# A minibinder for a Bacteriovorax Hpt domain

Our target is an Hpt domain-containing protein from Bacteriovorax.

Target sequence: MEIMKDQQIVYLSRRQAEVAQLKESLAKDDFEFSQVVGHRLKGHGETFGFPQISALGVSLETAAKDRNMEKLKEIVKTLDDMVEENIRLINA

Starting minibinder: DDDEEELRELARYFFEKIRKAAESGGGLTVKDVRRLVRIIHLMFKNNPDLSPEFRNELNQILKELKEIEKEVKKK

This is the structural model for those sequences.
Amino acid sequence: MEIMKDQQIVYLSRRQAEVAQLKESLAKDDFEFSQVVGHRLKGHGETFGFPQISALGVSLETAAKDRNMEKLKEIVKTLDDMVEENIRLINA
Amino acid sequence: DDDEEELRELARYFFEKIRKAAESGGGLTVKDVRRLVRIIHLMFKNNPDLSPEFRNELNQILKELKEIEKEVKKK
């Protein structure tokens, strides 16, 4: 595996574990976790080559502050789909 | 801080991979080294409140990456 591909897969795999935690937190009406994760994604998505993840971080943080459960579920699904798609493309 | 801890773990992991590739003499390019340098600069840009301890660690990694780049360029 190329060093660049390994770096991207490691970053994205951590996002997969994080998405599972986000889904669990939303099932418990825990908005604070989504706010924290949104802040984190904003801070490192672009750094690791995924500006779309940073943008979703901004949206997640905003929706969490607004306690907008419907929007939070939508954003988490978008993040989940994007991470899975990028892992598939890198491994192709 | 949990945000900083993830950045630290990723930076250490990526650096170890490059350092091992440099030691083995196989498969490391100037592009690989410069990519991690860029990642570290983006860490500084996107996270202006990093702890002094982590900033020092990142600067040490940058110094080592510069030396590795010089060695790779000599090929």
């Amino acid at each position: 595996m190329e060093i660049m591909k390994d770096q991207q897969i490691v970053y994205l795999s951590r996002r997969q574990a994080e998405v599972a935690q986000l889904k669990e937190s939303l099932a418990k009406d825990d908005f604070e976790f989504s706010q924290v994760v949104g802040h984190r994604l904003k801070g490192h998505g672009e750094t690791f080559g995924f500006p779309q993840i940073s943008a979703l971080g901004v949206s997640l943080e905003t929706a969490a502050k607004d306690r907008n459960m419907e929007k939070l579920k939508e954003i988490v699904k978008t993040l989940d789909d994007m991470v899975e798609e990028n892992i598939r493309l890198i491994n192709a | 801080d949990d945000d900083e801890e993830e950045l630290r773990e990723l930076a250490r992991y990526f650096f170890e991979k490059i350092r091992k590739a440099a030691e083995s003499g196989g498969g490391l390019t100037v592009k690989d080294v410069r990519r991690l340098v860029r990642i570290i600069h983006l860490m500084f840009k996107n996270n202006p409140d990093l702890s002094p301890e982590f900033r020092n660690e990142l600067n040490q990694i940058l110094k080592e990456l510069k030396e590795i780049e010089k060695e790779v360029k000599k090929k």

Every structure and outcome here comes from computation, and no affinity has been measured.

## Along the binder's first two helices

Trial 1 changes the binder's glutamate 6 to tryptophan and arginine 35 to proline. Glu6, in helix 1, forms salt bridges with the target's Arg14 and Arg15; Arg35, in helix 2, touches the target's Met4 and hydrogen-bonds to its Gln7. Predicted affinity decreases, and the complex cannot be modelled reliably. Either lost charge pairing or a proline-distorted helix could be responsible.

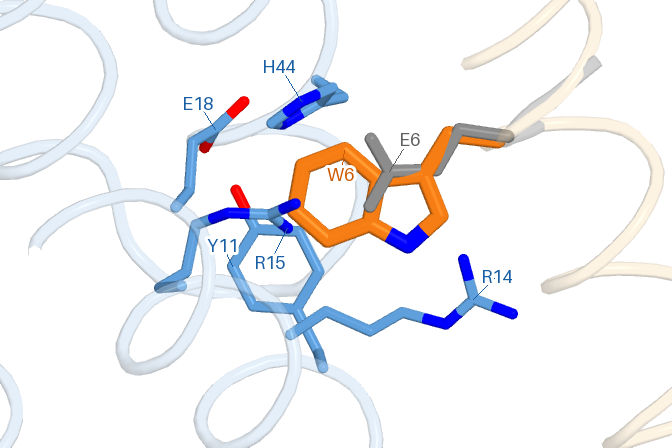
Glutamate 6 to tryptophan, overlaid on the parent's pose near target Arg14 and Arg15, with the old side chain gray, the new one orange and target residues blue. Only one of the repeated predictions is pictured each time, with dashes for its possible hydrogen bonds; some don't hold up in repeat predictions, and the text doesn't count them.

Trial 2 takes asparagine 46 to aspartate and asparagine 47 to glutamate. Where helix 2 ends, these hydrogen-bond to the target's Thr47 and Gly43 backbone, respectively. The result is a far poorer predicted binder, with no dependable pose. Carboxylates cannot donate hydrogen bonds as amides do, and the target's Glu46 may repel them.

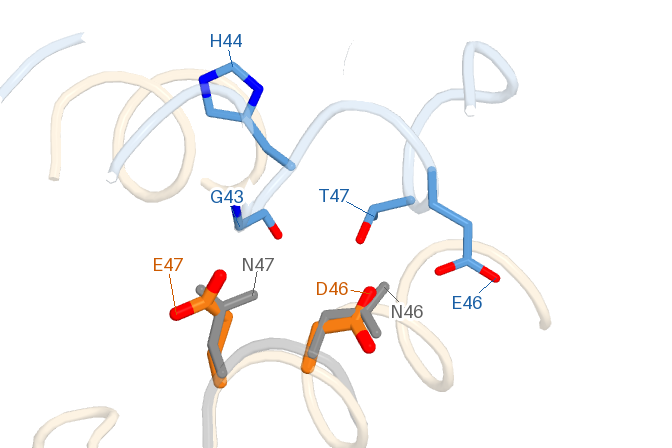
Asparagine 46 to aspartate and asparagine 47 to glutamate, overlaid on the parent's pose near target Gly43, Glu46 and Thr47.

In trial 3 we change glutamate 6 to leucine and leucine 10 to valine. Glu6 has its arginine partners, while Leu10 rests against the target's Arg14 and Phe48. The predicted effect is negative, leaving the binder's placement uncertain. Leucine cannot form salt bridges, and valine has less reach; either could matter.

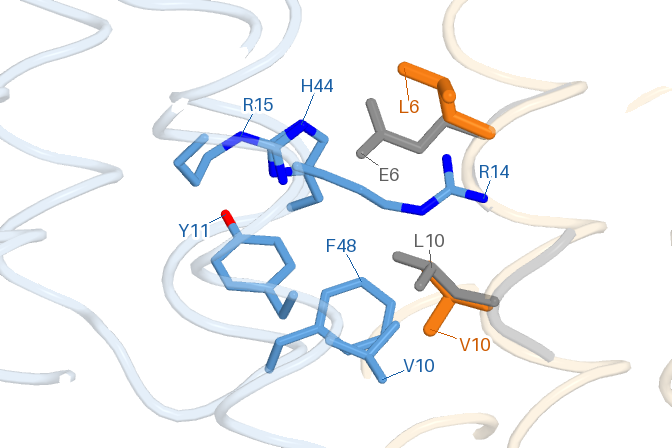
Glutamate 6 to leucine and leucine 10 to valine, overlaid on the parent's pose near target Arg14, Arg15 and Phe48.

Trial 4 makes one edit, asparagine 46 to glutamate, replacing the hydrogen-bond partner of the target's Thr47. Predicted affinity decreases sharply, and no convincing pose emerges. This edit alone is enough, which strengthens the suspicion that negative charge is unwelcome near the target's Glu46.

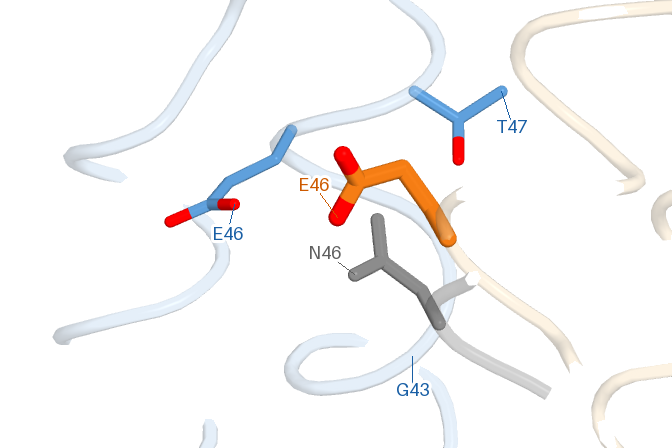
Asparagine 46 to glutamate, beside target Gly43, Glu46 and Thr47.

Trial 5 pairs aspartate 2 to asparagine with arginine 35 to glutamine. Asp2, in the binder's opening loop, makes a salt bridge with the target's Arg40; Arg35 meets the target's Met4 and Gln7. Predicted affinity is essentially unchanged, so we keep the parent. Asn2 only grazes the target's Arg40, and Gln35 keeps the packing but loses the hydrogen bond. Apparently neither original polar interaction is essential.

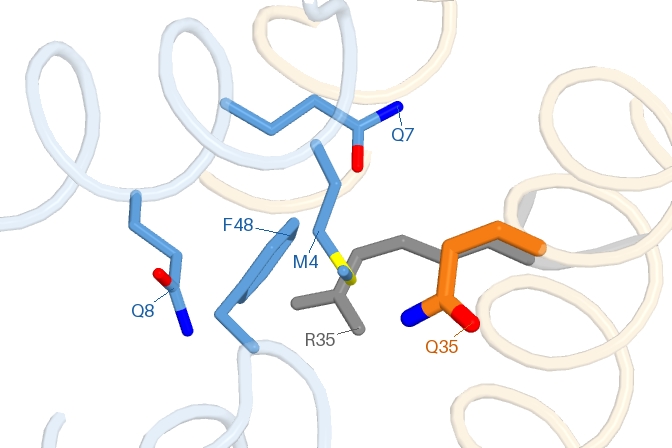
Arginine 35 to glutamine, near target Met4 and Gln7.

## The outer surface and the target-facing side

Trial 6 changes arginine 8 to lysine in helix 1 and glutamate 67 to lysine in helix 3. Neither original residue touches the target consistently. This is a better predicted binder, and it becomes the parent. The lysines also stay clear of the interface. Elsewhere, the binder's Asp3 gains packing against the target's His39, and its Glu6 and Glu9 against the target's Arg14, while the binder's Asp2 and Leu7 lose some. These contacts offer no clear explanation.

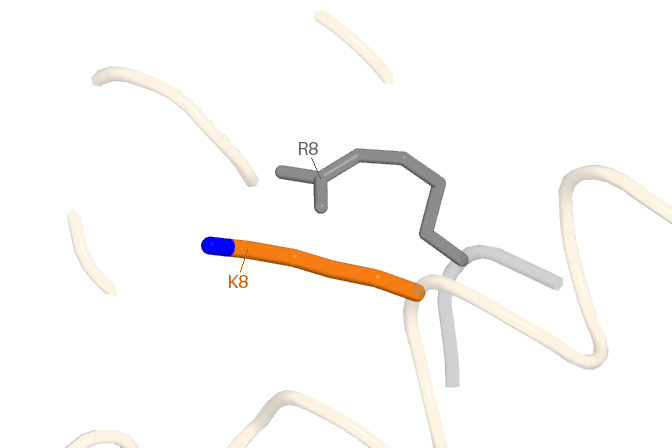
Arginine 8 to lysine, with no target residue close enough to draw.

For trial 7, we take aspartate 3 to alanine and leucine 10 to isoleucine. Asp3 hydrogen-bonds to the target's His39, and Leu10 lies against the target's Tyr11, Arg14 and Phe48. The pair is computed to be strongly unfavorable, with no trustworthy pose. Alanine gives up the hydrogen bond, and isoleucine, branching close to the backbone, may fit poorly. We cannot separate the two.

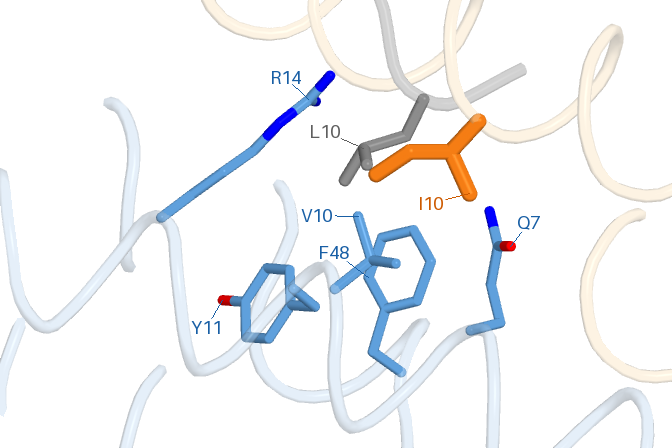
Leucine 10 to isoleucine, near target Tyr11, Arg14 and Phe48.

Trial 8 changes aspartate 32 to tyrosine and arginine 35 to methionine. From helix 2, Asp32 hydrogen-bonds to the backbone of the target's Glu2, Ile3 and Met4, and Arg35 touches that methionine. Predicted affinity decreases greatly, and the pose is unresolved. Since glutamine at 35 was tolerated earlier, my suspicion falls on the bulky tyrosine, though neither edit is tested alone.

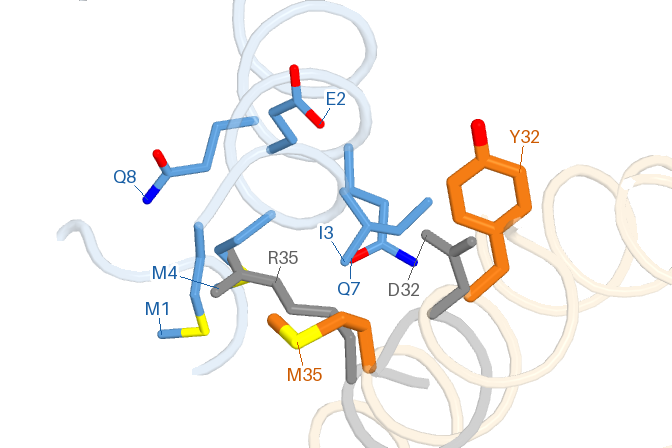
Aspartate 32 to tyrosine and arginine 35 to methionine, near target Met1, Glu2, Ile3 and Met4.

Trial 9 combines isoleucine 18 to threonine with isoleucine 39 to phenylalanine. Ile18, in helix 1, contacts the target's Met4; Ile39, in helix 2, contacts its Phe48. We get a much poorer predicted binder that cannot be placed with confidence. Threonine may weaken the nonpolar packing, or the new ring may crowd it.

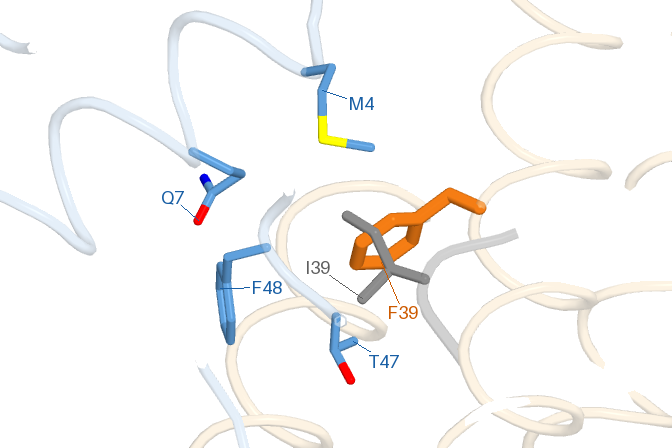
Isoleucine 39 to phenylalanine, near target Met4, Thr47 and Phe48.

## Helix 1 and the target's amino terminus

Trial 10 changes leucine 7 to tyrosine and phenylalanine 14 to glutamine. Leu7 touches the target's His44, and Phe14 covers its Met4, Gln7 and Val10. The predicted effect is negative. The binder shifts: Tyr7 also reaches the target's Thr47 and Phe48, and Gln14 hydrogen-bonds to the target's Gln7 and Met4 backbone. New contacts need not help, perhaps because burying polar groups costs them their interactions with water.

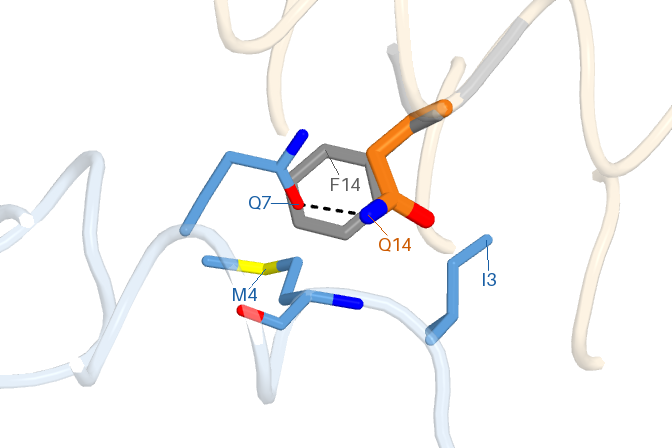
Phenylalanine 14 to glutamine, with the old binder overlaid on the new pose, near target Ile3, Met4 and Gln7.

Trial 11 is phenylalanine 14 to leucine, again replacing the ring against the target's Met4, Gln7 and Val10. Predicted affinity increases substantially, and this is our new parent. The pose shifts, with Leu14 resting on the target's Ile3 and Met4. The binder's Asp3 trades packing on the target's His39 for a salt bridge with its Arg40, and the binder's Glu6 and Leu7 reach the target's Phe48 and Thr47, respectively. A smaller, still nonpolar side chain plausibly lets the whole helix settle more comfortably.

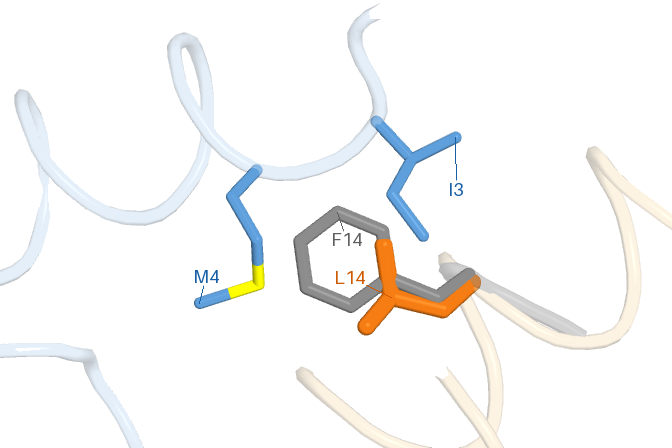
Phenylalanine 14 to leucine, with the old binder overlaid on the new pose, beside target Ile3 and Met4.

Trial 12 takes leucine 14 to valine and lysine 45 to isoleucine. Leu14 touches the target's Ile3 and Met4, while Lys45, in helix 2, pairs with its Glu46. The predicted effect is neutral, and the parent stays. Neither replacement holds a lasting contact, but the binder's Tyr13 now reaches the target's Met4 and Ile3 backbone, which may compensate.

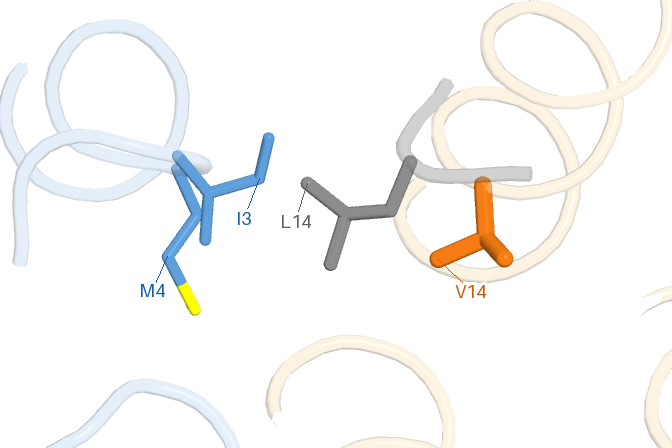
Leucine 14 to valine, near target Ile3 and Met4.

Trial 13 changes leucine 14 to glycine, at that same spot facing the target's Ile3 and Met4. This is computed to be highly unfavorable. Gly14 scarcely meets the target's Ile3, and the binder's Leu7, Leu10 and Lys45 lose contacts too. Valine also gave up direct packing, so that loss is probably not the whole story: glycine's flexibility may undermine the helix.

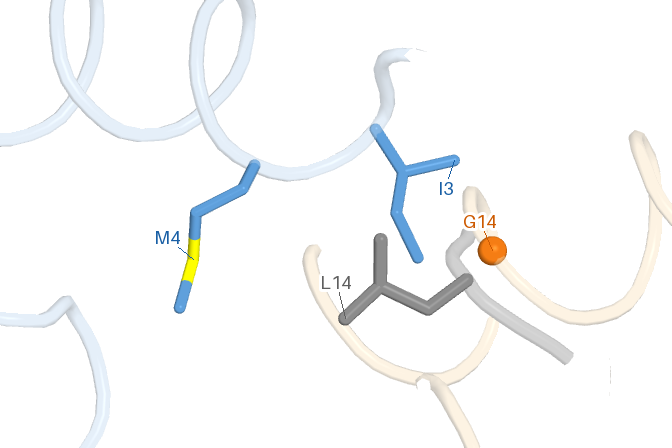
Leucine 14 to glycine, near target Ile3 and Met4.

## Helix 2 and the binder's periphery

In trial 14 we change leucine 42 to glutamine. Leu42 lies across the target's Glu46 and Thr47. The variant is a poorer predicted binder. Gln42 merely brushes both residues, and the binder's Lys45 loses its salt bridge. Although these target residues are polar, their carbon atoms seem to offer a surface better suited to leucine.

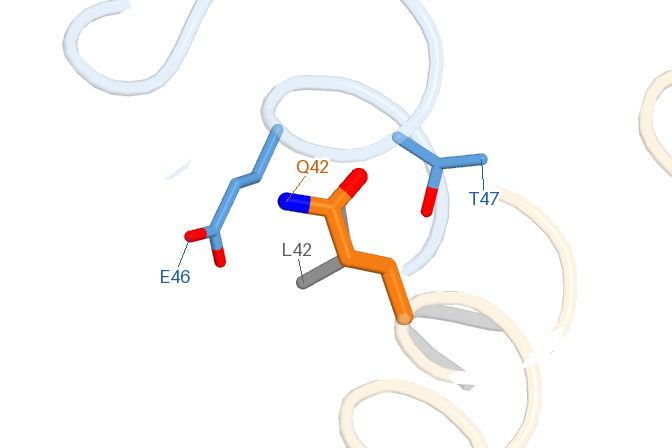
Leucine 42 to glutamine, beside target Glu46 and Thr47.

Trial 15 changes glutamate 5 to lysine in helix 1 and lysine 75 to arginine at the binder's tail. Neither position has a regular partner on the target. Predicted affinity increases, and we carry both edits forward. The new residues remain out of contact, while the binder's Glu6, Tyr13 and Arg35 gain packing on the target's His44, Asp6 and Met4, respectively. Less repulsion within the binder's acidic opening stretch might help, but the contacts do not establish a cause.

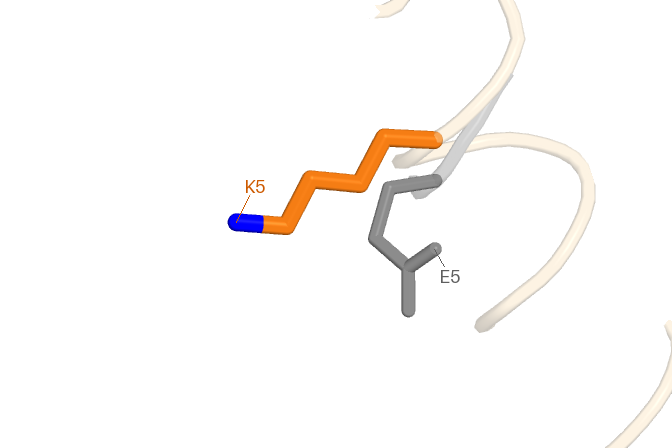
Glutamate 5 to lysine, with no target residue within drawing range.

## The loops and the first two helices

Trial 16 joins aspartate 2 to tryptophan with asparagine 47 to histidine. Asp2 hardly touches the target's Arg40, and Asn47 hydrogen-bonds to its Gly43 backbone. The predicted effect is strongly negative. His47 preserves that bond, and Trp2 packs against the target's Arg40 and His44, but the binder's Glu6 and Leu7 lose contact with that histidine. The tryptophan may be displacing them, though His47 could also contribute.

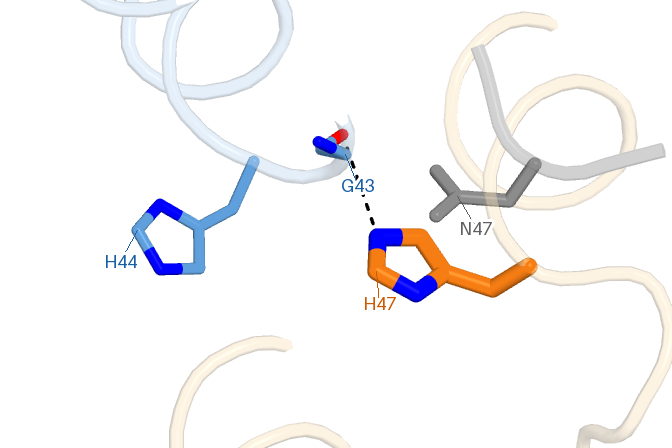
Asparagine 47 to histidine, beside target Gly43 and His44.

Trial 17 changes leucine 10 to valine and leucine 14 to tyrosine. Leu10 contacts the target's Met4, Gln7 and Phe48, and Leu14 its Ile3 and Met4. Predicted affinity decreases steeply. Val10 now touches the target's Ile3 and Phe48, while Tyr14 adds contact with the target's Gln7 and a hydrogen bond to its Met4 backbone. Restoring a ring may undo the fit that leucine allowed, although valine has appeared in an unfavorable pair before.

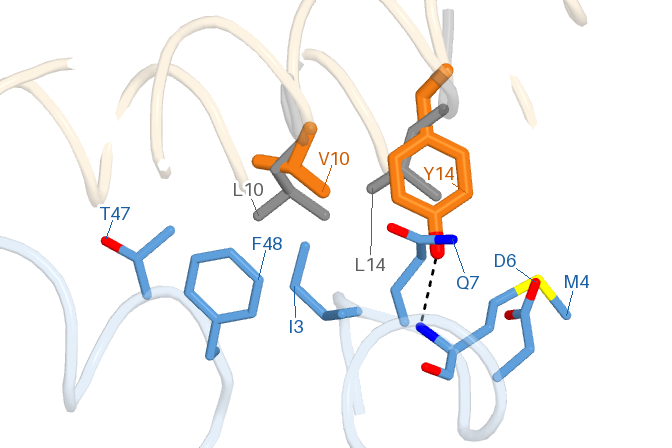
Leucine 10 to valine and leucine 14 to tyrosine, near target Ile3, Met4, Gln7 and Phe48.

Trial 18 takes lysine 17 to arginine and leucine 36 to phenylalanine. Lys17 touches the target's Met1 and hydrogen-bonds to its Glu2 backbone; Leu36 just skims its Ile3. Predicted affinity holds about level, so the parent remains. Both replacements reproduce the old contacts, suggesting that arginine can do lysine's job and that position 36 has room to spare.

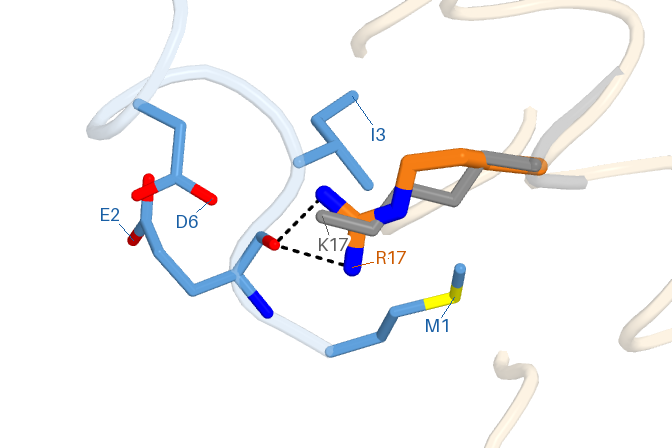
Lysine 17 to arginine, near target Met1 and Glu2.

Trial 19 changes aspartate 2 to arginine and aspartate 3 to tryptophan. Asp2 has only a glancing contact with the target's Arg40, whereas Asp3 forms a salt bridge with it. The combination is computed to be unfavorable. Arg2 finds no steady partner, and Trp3 keeps the packing without the salt bridge. This basic patch probably prefers an acidic loop.

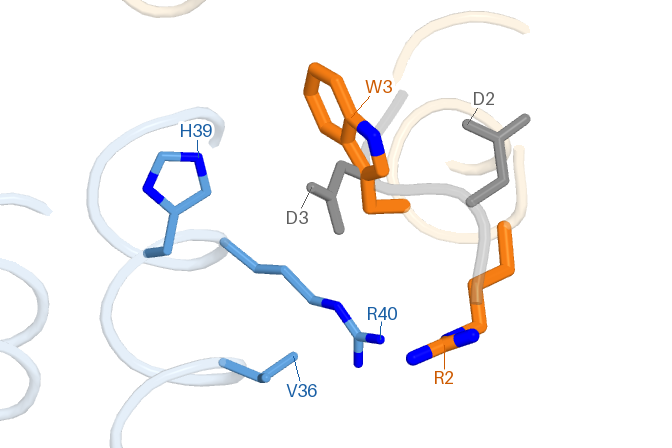
Aspartate 2 to arginine and aspartate 3 to tryptophan, near target His39 and Arg40.

## The whole interface

The best design overall comes from trial 15, and it is a far better predicted binder than the start, with a confidently modelled interface. It carries arginine 8 to lysine, glutamate 67 to lysine, phenylalanine 14 to leucine, glutamate 5 to lysine and lysine 75 to arginine.

Final sequence: DDDEKELKELARYLFEKIRKAAESGGGLTVKDVRRLVRIIHLMFKNNPDLSPEFRNELNQILKELKKIEKEVKKR

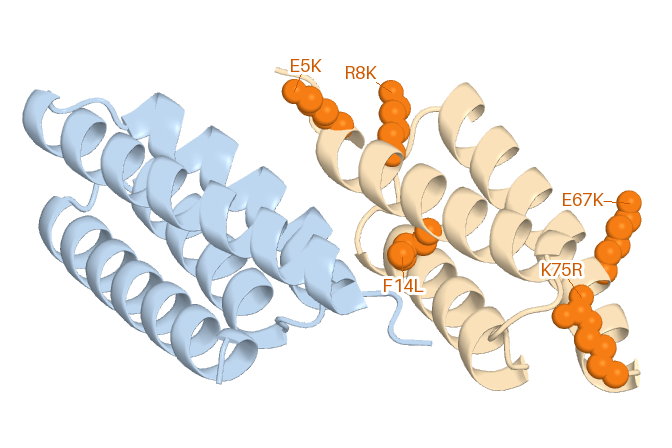
The final complex, with the target pale blue, the binder pale orange and side chains that differ from the start as orange spheres.

So what does this target want? The predictions favor a nonpolar center of moderately sized side chains: binder Leu14 against the target's Ile3 and Met4, and Leu42 across its Glu46 and Thr47. Both have support from single edits. The binder's Leu7, Leu10 and Ile39 complete that center, though they were only changed in pairs.

Around it, the predictions favor acids at binder positions 3, 6 and 9, facing the target's Arg40, Arg14 and Arg15. The binder's Asp32 and a basic residue at 17 meet the target's amino terminus, while neutral asparagines at binder positions 46 and 47 suit the target's Gly43 and Glu46.

The clearest things to avoid in the binder are glycine at 14, glutamine at 42 and negative charge at 46. More tentatively, the predictions discourage aromatic rings at 2, 3, 14, 32 and 39, and valine or isoleucine at 10.